# Shaping a nanobody against a PilZ domain-containing protein

The starting design is a nanobody modelled against the strands and adjoining loops of a *Desulfobulbus* PilZ domain-containing protein.

Target: MDKRQYPRIKVRNMHIDVSDGIGACSGTVHDISRSGLCLFDLPARVGRKSASYTVVVSHGDRLFKFRVRPRWQTADRLYKRMGVEIADPPARWRDYVHALEPVARRNG

Starting nanobody: QVQLQESGGGLVQPGGSLRLSCAASGSLSSFFWLGWYRQAPGKQRELVAAIFSNGSTNYADSVKGRFTISRDNAKNTVYLQMNSLKPEDTAVYYCTAIAQDGTPPYWGQGTQVTVSS

Modelled complex:
């Protein structure tokens, strides 16, 4: 079934804490959509043992907690980039991302 | 409703140490994640350190090796031990927490840390 793609927005100074229930690590968020995140600077071990992770995302004074599932990943020797899908994105997240999206042009 | 209260801020010389405390009005076990943020004048609030309910910790790169977050469940208190303080650590420090039940985050009112000669 086709999934509609949401816009991706590059962000700065957005951070993520990732937990698999046993350990935790942190990284940076490169871009976001209403349903996903692209994560940088994660340790290479992340994504090996779990089908999903609980994360806390922070940007300014905003904090979000939700579960994510890895969709793709690449790694060099020490660090990894990871695309994740948000399981059941909270309305607070979708509204926050929507406010950051480019304003659509109107037919006038 | 849970309240968070920070204490332990103050004026300290470069190279000095401070310990911040964050007292919660409820049980710390009800939180999935607790953290310390800081905000310097004119800058965005940034995460400094965090501790998960399972005891795992994370730190901003700028404070790794100098700051230690810890918790004392019996006292319902989270601590931030800050060593080798630098002038760039000057900020208002905020305690924050996210509950297990998904309620929006709780924030304290902040405590000022000033690192200056």
């Amino acid at each position: 079934m086709d999934k509609r793609q949401y816009p991706r927005i590059k962000v700065r100074n957005m951070h993520i804490d990732v937990s698999d229930g046993i350990g935790a690590c942190s990284g940076t968020v490169h871009d976001i959509s209403r349903s996903g995140l692209c994560l940088f600077d994660l340790p290479a071990r992340v994504g090996r043992k779990s089908a999903s992770y609980t994360v806390v995302v922070s940007h300014g004074d905003r904090l979000f907690k939700f579960r994510v599932r890895p969709r793709w990943q690449t790694a060099d020797r020490l660090y990894k980039r990871m695309g994740v899908e948000i399981a059941d994105p909270p309305a607070r997240w979708r509204d926050y991302v929507h406010a950051l999206e480019p304003v659509a042009r109107r037919n006038g | 409703q849970v309240q968070l209260q920070e204490s332990g801020g103050g004026l300290v010389q470069p190279g000095g140490s401070l310990r911040l405390s964050c007292a919660a009005s409820g049980s710390l076990s009800s939180f999935f994640w607790l953290g310390w943020y800081r905000q310097a004048p004119g800058k965005q609030r940034e995460l400094v350190a965090a501790i998960f309910s399972n005891g795992s910790t994370n730190y901003a790169d700028s404070v790794k090796g100098r700051f230690t977050i810890s918790r004392d469940n019996a006292k319902n208190t989270v601590y931030l031990q800050m060593n080798s303080l630098k002038p760039e650590d000057t900020a208002v420090y905020y305690c924050t927490a996210i509950a297990q039940d998904g309620t929006p985050p709780y924030w304290g009112q902040g405590t000022q840390v000033t690192v200056s000669s």

Numbering is sequential along each chain, without antibody conventions. The nanobody's Phe32, Trp33 and Ile98 gather around target Val56, and its CDR2 loop lies along target Asp17 to Ser26. Its framework residues Tyr37, Arg45 and Trp107 meet the target's Ser58, Asp61 and Leu63.

Every structure and outcome here comes from computation, with nothing measured in an experiment. Each round alters the incumbent, the best nanobody so far, and is compared with it.

## Round 1: Arg for Phe32

Problem: What does arginine in place of Phe32 do in CDR1?

Solution: It is predicted to destabilize the complex. Phe32 packs against target Thr54, Val56 and Lys65, whereas the variant cannot be placed reliably. A positive charge probably suits neither the valine nor the lysine. The starting design stays.

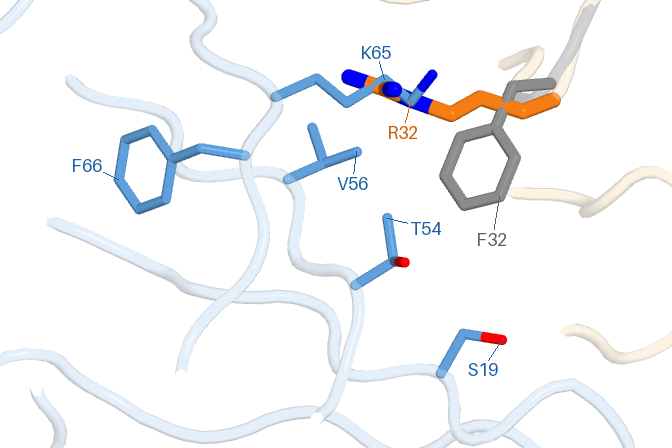
Arginine (orange) replacing Phe32 (gray), overlaid on the earlier pose near target Thr54, Val56 and Lys65 (blue). In every panel, a dashed line is a polar contact in that particular model; the description keeps to bonds found in a majority of the models.

## Round 2: Lys for Phe32, Ala for Ser56

Problem: What follows from lysine in place of Phe32, with alanine in place of CDR2's Ser56?

Solution: The pair is predicted to destabilize the complex and is dropped. The pose becomes uncertain. Lysine again brings charge toward target Lys65, while alanine cannot make Ser56's hydrogen bond to the target Ile22 backbone. Either could matter.

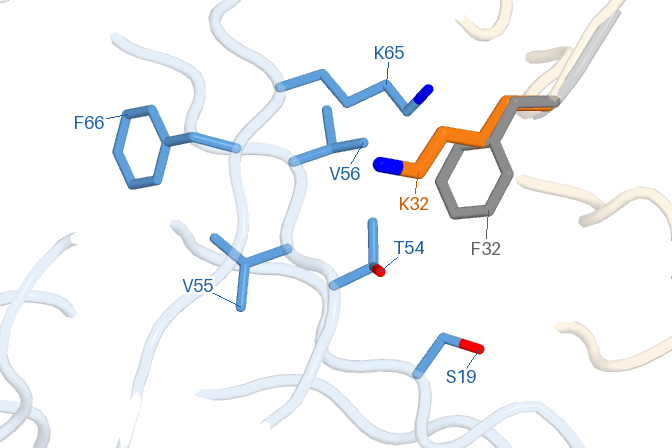
Lysine replacing Phe32, overlaid on the earlier pose near target Thr54, Val56 and Lys65.

## Round 3: Val for Ser56

Problem: How does valine in place of Ser56 fare?

Solution: Predicted stability is essentially unchanged, so the incumbent stays. Valine exchanges the hydrogen bond to target Ile22 for packing on target Gly23 and Ala24, and the nanobody's Asn58 gains a hydrogen bond to target Ser26. Gains and losses apparently balance.

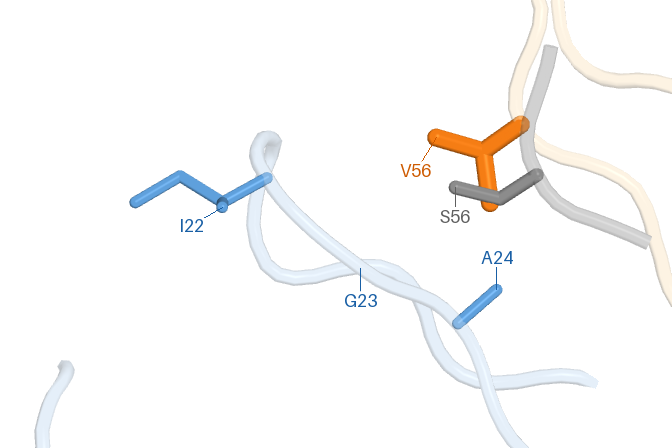
Valine replacing Ser56 beside target Ile22, Gly23 and Ala24.

## Round 4: Ile for Ala50, Leu for Ile98

Problem: What about isoleucine in place of CDR2's Ala50, with leucine in place of CDR3's Ile98?

Solution: Destabilization is predicted, and neither is kept. Ala50 only grazes target Asp17, while Ile98 packs on target Val56 and Lys65. Added bulk or shifted branching might spoil the fit, but no dependable pose shows how.

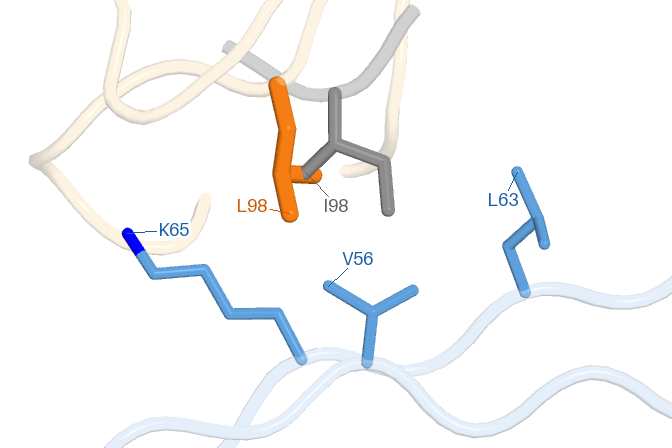
Leucine replacing Ile98 near target Val56, Leu63 and Lys65.

## Round 5: His for Trp33, Arg for Ser56

Problem: What comes of histidine in place of CDR1's Trp33 and arginine in place of Ser56?

Solution: Together they are predicted to destabilize the complex and are discarded. Trp33 hydrogen-bonds to target Asp17 and covers target Val56 and Leu63. Histidine offers less nonpolar surface, and arginine is far longer than serine. With the variant's placement unresolved, the cause remains open.

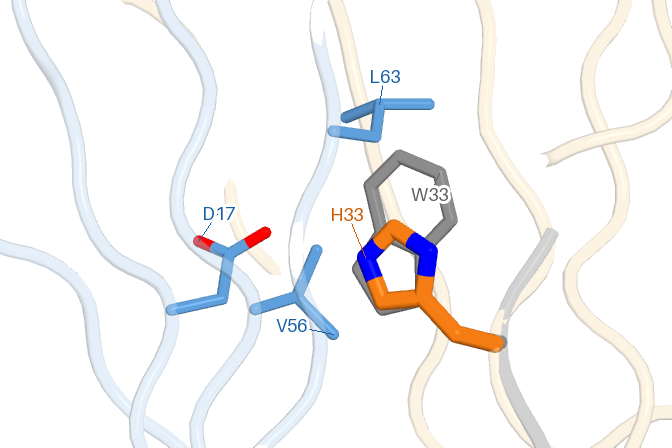
Histidine replacing Trp33, overlaid on the earlier pose near target Asp17, Val56 and Leu63.

## Round 6: Gly for Ile98

Problem: What is the effect of glycine in place of Ile98?

Solution: The complex is predicted to be destabilized, and the incumbent stands. No convincing pose emerges. Glycine removes the side chain lying against target Val56 and Lys65, probably leaving a gap and loosening CDR3.

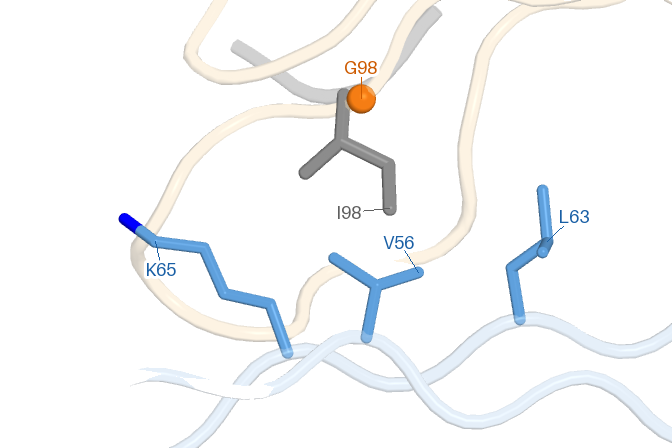
Glycine replacing Ile98, overlaid on the earlier pose near target Val56, Leu63 and Lys65.

## Round 7: Tyr for Ile98

Problem: And tyrosine in place of Ile98?

Solution: This too is predicted to destabilize the complex, so isoleucine remains. The binding geometry is again uncertain. Since both removing and enlarging the side chain fare worse, the space by target Val56 and Lys65 seems to need a particular size and shape.

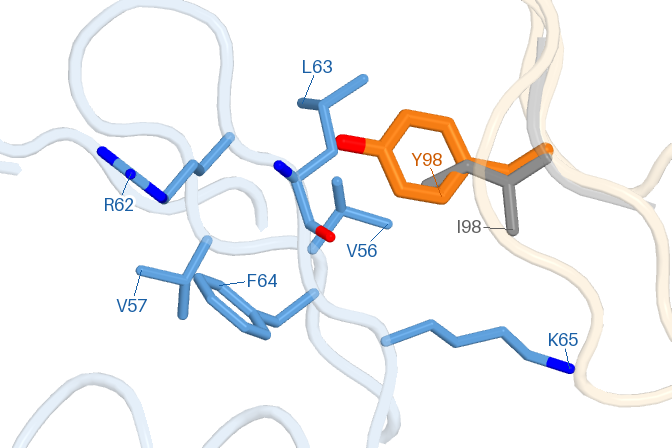
Tyrosine replacing Ile98, overlaid on the earlier pose near target Val56, Leu63 and Lys65.

## Round 8: Asp for Asn54, Asp for Thr103

Problem: How does the nanobody fare with aspartate in place of both CDR2's Asn54 and CDR3's Thr103?

Solution: The pair is predicted to stabilize the complex and becomes the incumbent. Asn54 hydrogen-bonds to the target Gly21 backbone; Asp54 turns to target Ser19, whose hydroxyl suits a carboxylate. Thr103 has no lasting contact, whereas Asp103 brushes the oppositely charged target Arg92.

Elsewhere, the nanobody's Phe52 adds packing on target Val18, its Asn58 hydrogen-bonds to target Ser26, and its Ala99 backbone to target Lys65. Neither substitution can be credited alone.

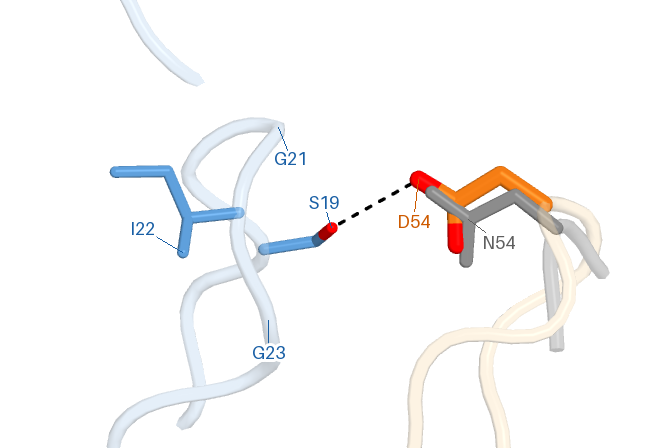
Aspartate replacing Asn54 near target Ser19 and Gly21.

## Round 9: Val for Ala50, Trp for Gln100

Problem: What happens with valine in place of Ala50 and tryptophan in place of CDR3's Gln100?

Solution: Strong destabilization is predicted, and both are dropped. Gln100 hydrogen-bonds to target Lys65 through its backbone, which tryptophan could also do. Extra bulk there or near target Asp17 may interfere, though no trustworthy pose settles the matter.

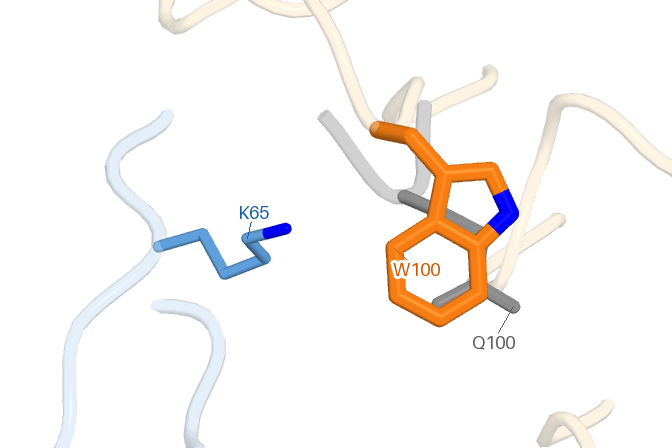
Tryptophan replacing Gln100, overlaid on the earlier pose beside target Lys65.

## Round 10: Gly for Phe52

Problem: What does glycine in place of Phe52 do in CDR2?

Solution: It is predicted to destabilize the complex greatly and is rejected. The ring spreads over target Asp17, Val18, Ser19 and Ala24. Without it the nanobody has no well-defined placement, suggesting that it anchors CDR2.

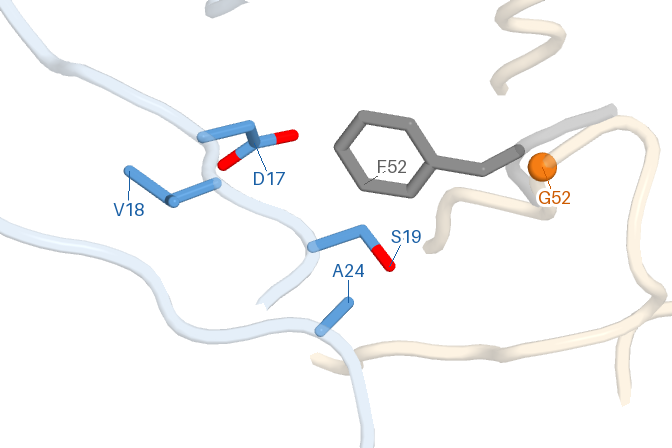
Glycine replacing Phe52, overlaid on the earlier pose near target Asp17, Val18, Ser19 and Ala24.

## Round 11: Leu for Phe52

Problem: How does leucine in place of Phe52 compare with the incumbent?

Solution: It is predicted to destabilize the complex, so phenylalanine stays. Leucine keeps target Ser19 and Ala24 but misses Asp17 and Val18, suggesting that a broad, flat ring fits better. The nanobody also loses hydrogen bonds from Trp33 and Ala99. New contacts, including a salt bridge from its Asp101 to target Lys65, do not compensate.

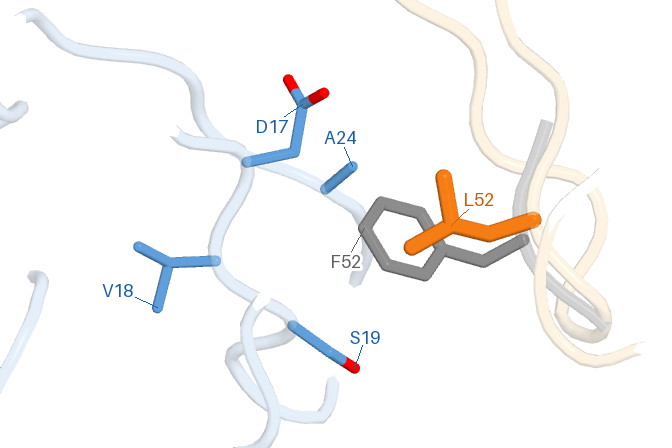
Leucine replacing Phe52 near target Asp17, Val18, Ser19 and Ala24.

## Round 12: Glu for Gln100, Ala for Pro104

Problem: What results from glutamate in place of Gln100 and alanine in place of Pro104, both in CDR3?

Solution: They are predicted to stabilize the complex greatly and are carried forward. Glu100 keeps the backbone hydrogen bond to target Lys65, and Ala104 packs on target Arg92, where proline has no steady contact. The nanobody's Gly102 backbone now bonds to target Lys65, while its Asp103 packs on target Pro90 and makes a backbone hydrogen bond to target Arg92.

The gain survives losing Trp33's bond to target Asp17 and Ile98's packing on target Leu63. Removing proline may let the loop settle, and glutamate may complement the positive surroundings, but their shares are unknown.

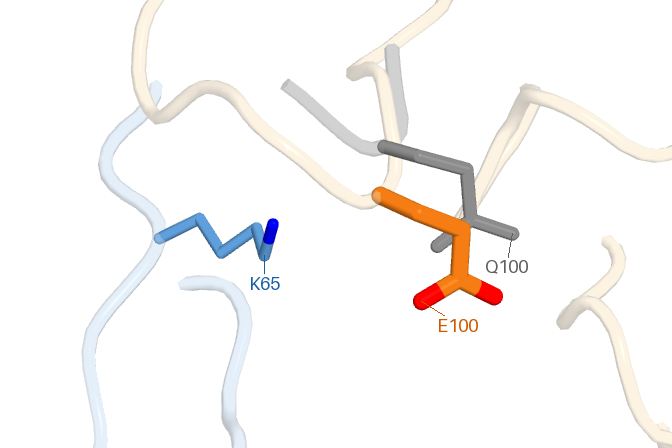
Glutamate replacing Gln100 beside target Lys65.

## Round 13: Glu for Asp54, Ser for Asp103

Problem: What about glutamate in place of Asp54, with serine in place of Asp103?

Solution: A large destabilization is predicted, and both aspartates stay. Glu54 still hydrogen-bonds to target Ser19, though the nanobody's Ser56 no longer does. Ser103 loses aspartate's hold on target Lys65, Pro90 and Arg92, while Trp33 regains its bond to target Asp17. The CDR3 loss looks the likelier cause, but is not isolated.

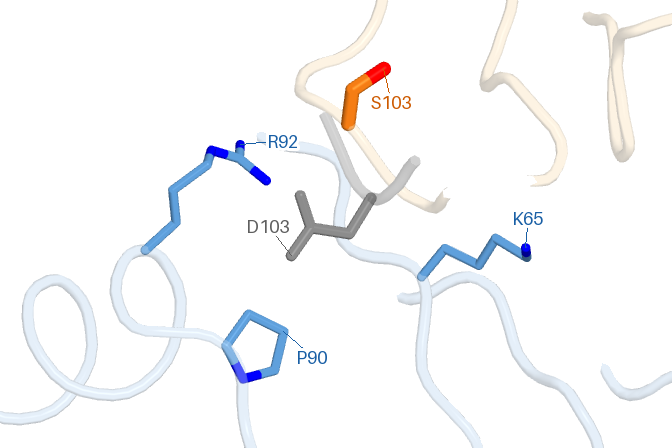
Serine replacing Asp103 near target Lys65, Pro90 and Arg92.

## Round 14: Ser for Phe52, Leu for Pro105

Problem: What follows from serine in place of Phe52 and leucine in place of CDR3's Pro105?

Solution: The pair is predicted to destabilize the complex severely and is set aside. No reliable pose is found. Serine is probably too small to cover target Asp17 to Ser19, and replacing Pro105, which rests on target Leu63, may also reshape CDR3.

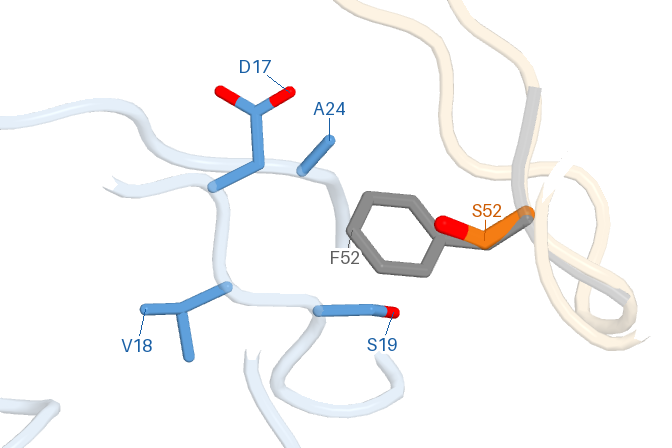
Serine replacing Phe52, overlaid on the earlier pose near target Asp17, Ser19 and Ala24.

## Round 15: Tyr for Thr96

Problem: What does tyrosine in place of Thr96 do at the base of CDR3?

Solution: It is predicted to destabilize the complex sharply, so threonine stays. Both side chains pack on target Leu63. The nanobody's Ser56 loses packing on target Ala24 and its Ala104 on target Arg92, while its Gln44 and Ile98 gain contacts. The ring may strain the fit, but the contacts hardly explain so large a drop.

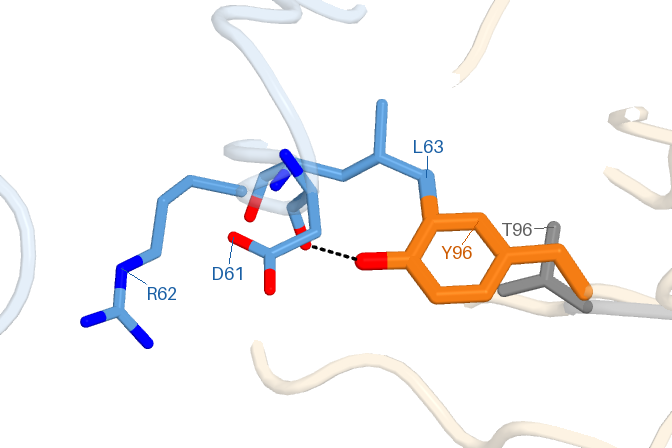
Tyrosine replacing Thr96 near target Asp61, Arg62 and Leu63.

## Round 16: Ser for Phe52, Tyr for Ser56

Problem: How does serine in place of Phe52 fare alongside tyrosine in place of Ser56?

Solution: The complex is predicted to be strongly destabilized, and neither is kept. The nanobody shifts. Ser52 only skims target Ala24, and Tyr56 packs there but loses serine's hydrogen bond to target Ser19. The nanobody's Asp54 also releases that serine, and its Asp103 leaves target Pro90 and Arg92. A ring at 56 apparently cannot stand in for one at 52.

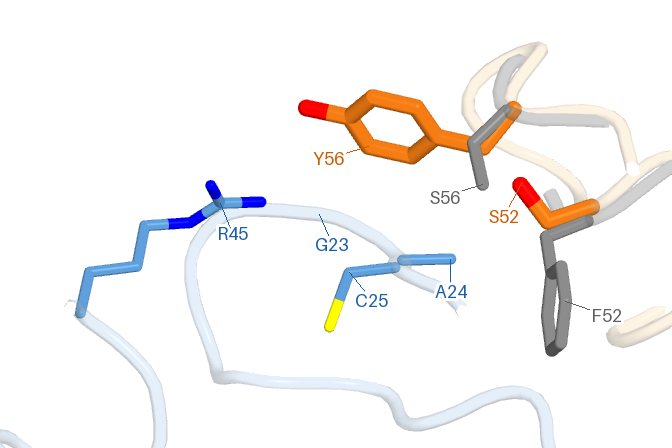
Tyrosine replacing Ser56 and serine replacing Phe52 near target Gly23, Ala24 and Cys25, with the old nanobody overlaid on the new pose.

## Round 17: Phe for Trp33

Problem: What is the effect of phenylalanine in place of Trp33?

Solution: It is predicted to stabilize the complex and joins the incumbent. Phe33 keeps target Val56 but gives up target Leu63, as does the nanobody's Thr96. Its Gln44 and Arg45 now pack on target Gly60, and its Asn58 on target Cys25. Tryptophan's hydrogen bond to target Asp17 is already absent in the incumbent, so the smaller ring may cost little and permit closer seating.

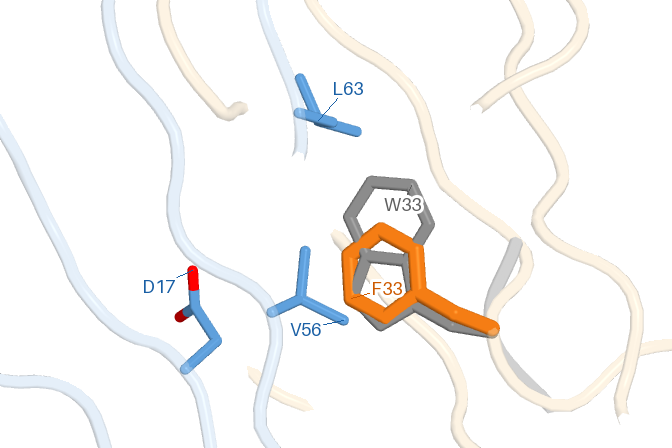
Phenylalanine replacing Trp33 near target Asp17, Val56 and Leu63.

## Round 18: Thr for Phe32, Gln for Ile98

Problem: What comes of threonine in place of Phe32 and glutamine in place of Ile98?

Solution: Severe destabilization is predicted, and the incumbent stands. The original side chains together cover target Thr54, Val56, Leu63 and Lys65. Their more polar replacements probably weaken this hydrophobic cluster, although the pose is too uncertain to confirm it.

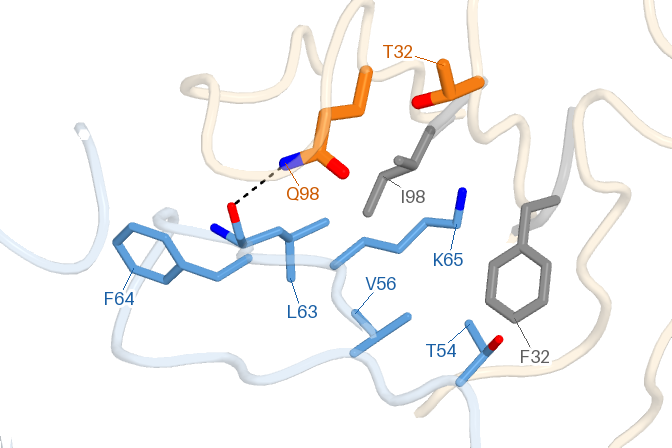
Glutamine replacing Ile98 and threonine replacing Phe32 near target Thr54, Val56, Leu63 and Lys65.

## The final design

The best design comes from round 17 and carries Phe33, Asp54, Glu100, Asp103 and Ala104. Its complex is confidently modelled and predicted to be far more stable than the starting one.

Final nanobody: QVQLQESGGGLVQPGGSLRLSCAASGSLSSFFFLGWYRQAPGKQRELVAAIFSDGSTNYADSVKGRFTISRDNAKNTVYLQMNSLKPEDTAVYYCTAIAEDGDAPYWGQGTQVTVSS

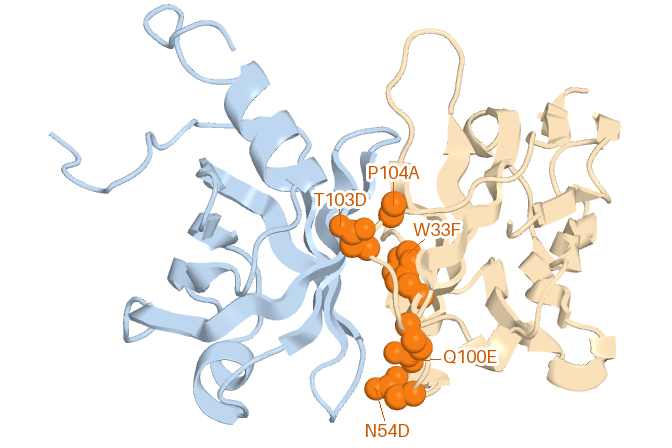
The final complex, with the target pale blue, the nanobody pale orange and substituted side chains as orange spheres.

## What this target wants from a binder

The predictions favor hydrophobic cover around target Val56, supplied by Phe32, Phe33 and Ile98, and a broad ring at nanobody position 52 over target Asp17 to Ser19 and Ala24. Beside that ring, Asp54 and Ser56 hydrogen-bond to target Ser19. The nanobody's Tyr37, Pro105 and Trp107 cover target Leu63.

They also favor a CDR3 bearing Glu100, Asp103 and Ala104 that lies against target Lys65, Pro90 and Arg92. Its hydrogen bonds there use the backbone, so loop shape may matter as much as charge.

The predictions argue against arginine at nanobody position 32, shrinking Phe52, glycine or tyrosine at 98, and tyrosine at 96. Enlarging Ala50 also looks unfavorable, though it is only tested alongside other substitutions.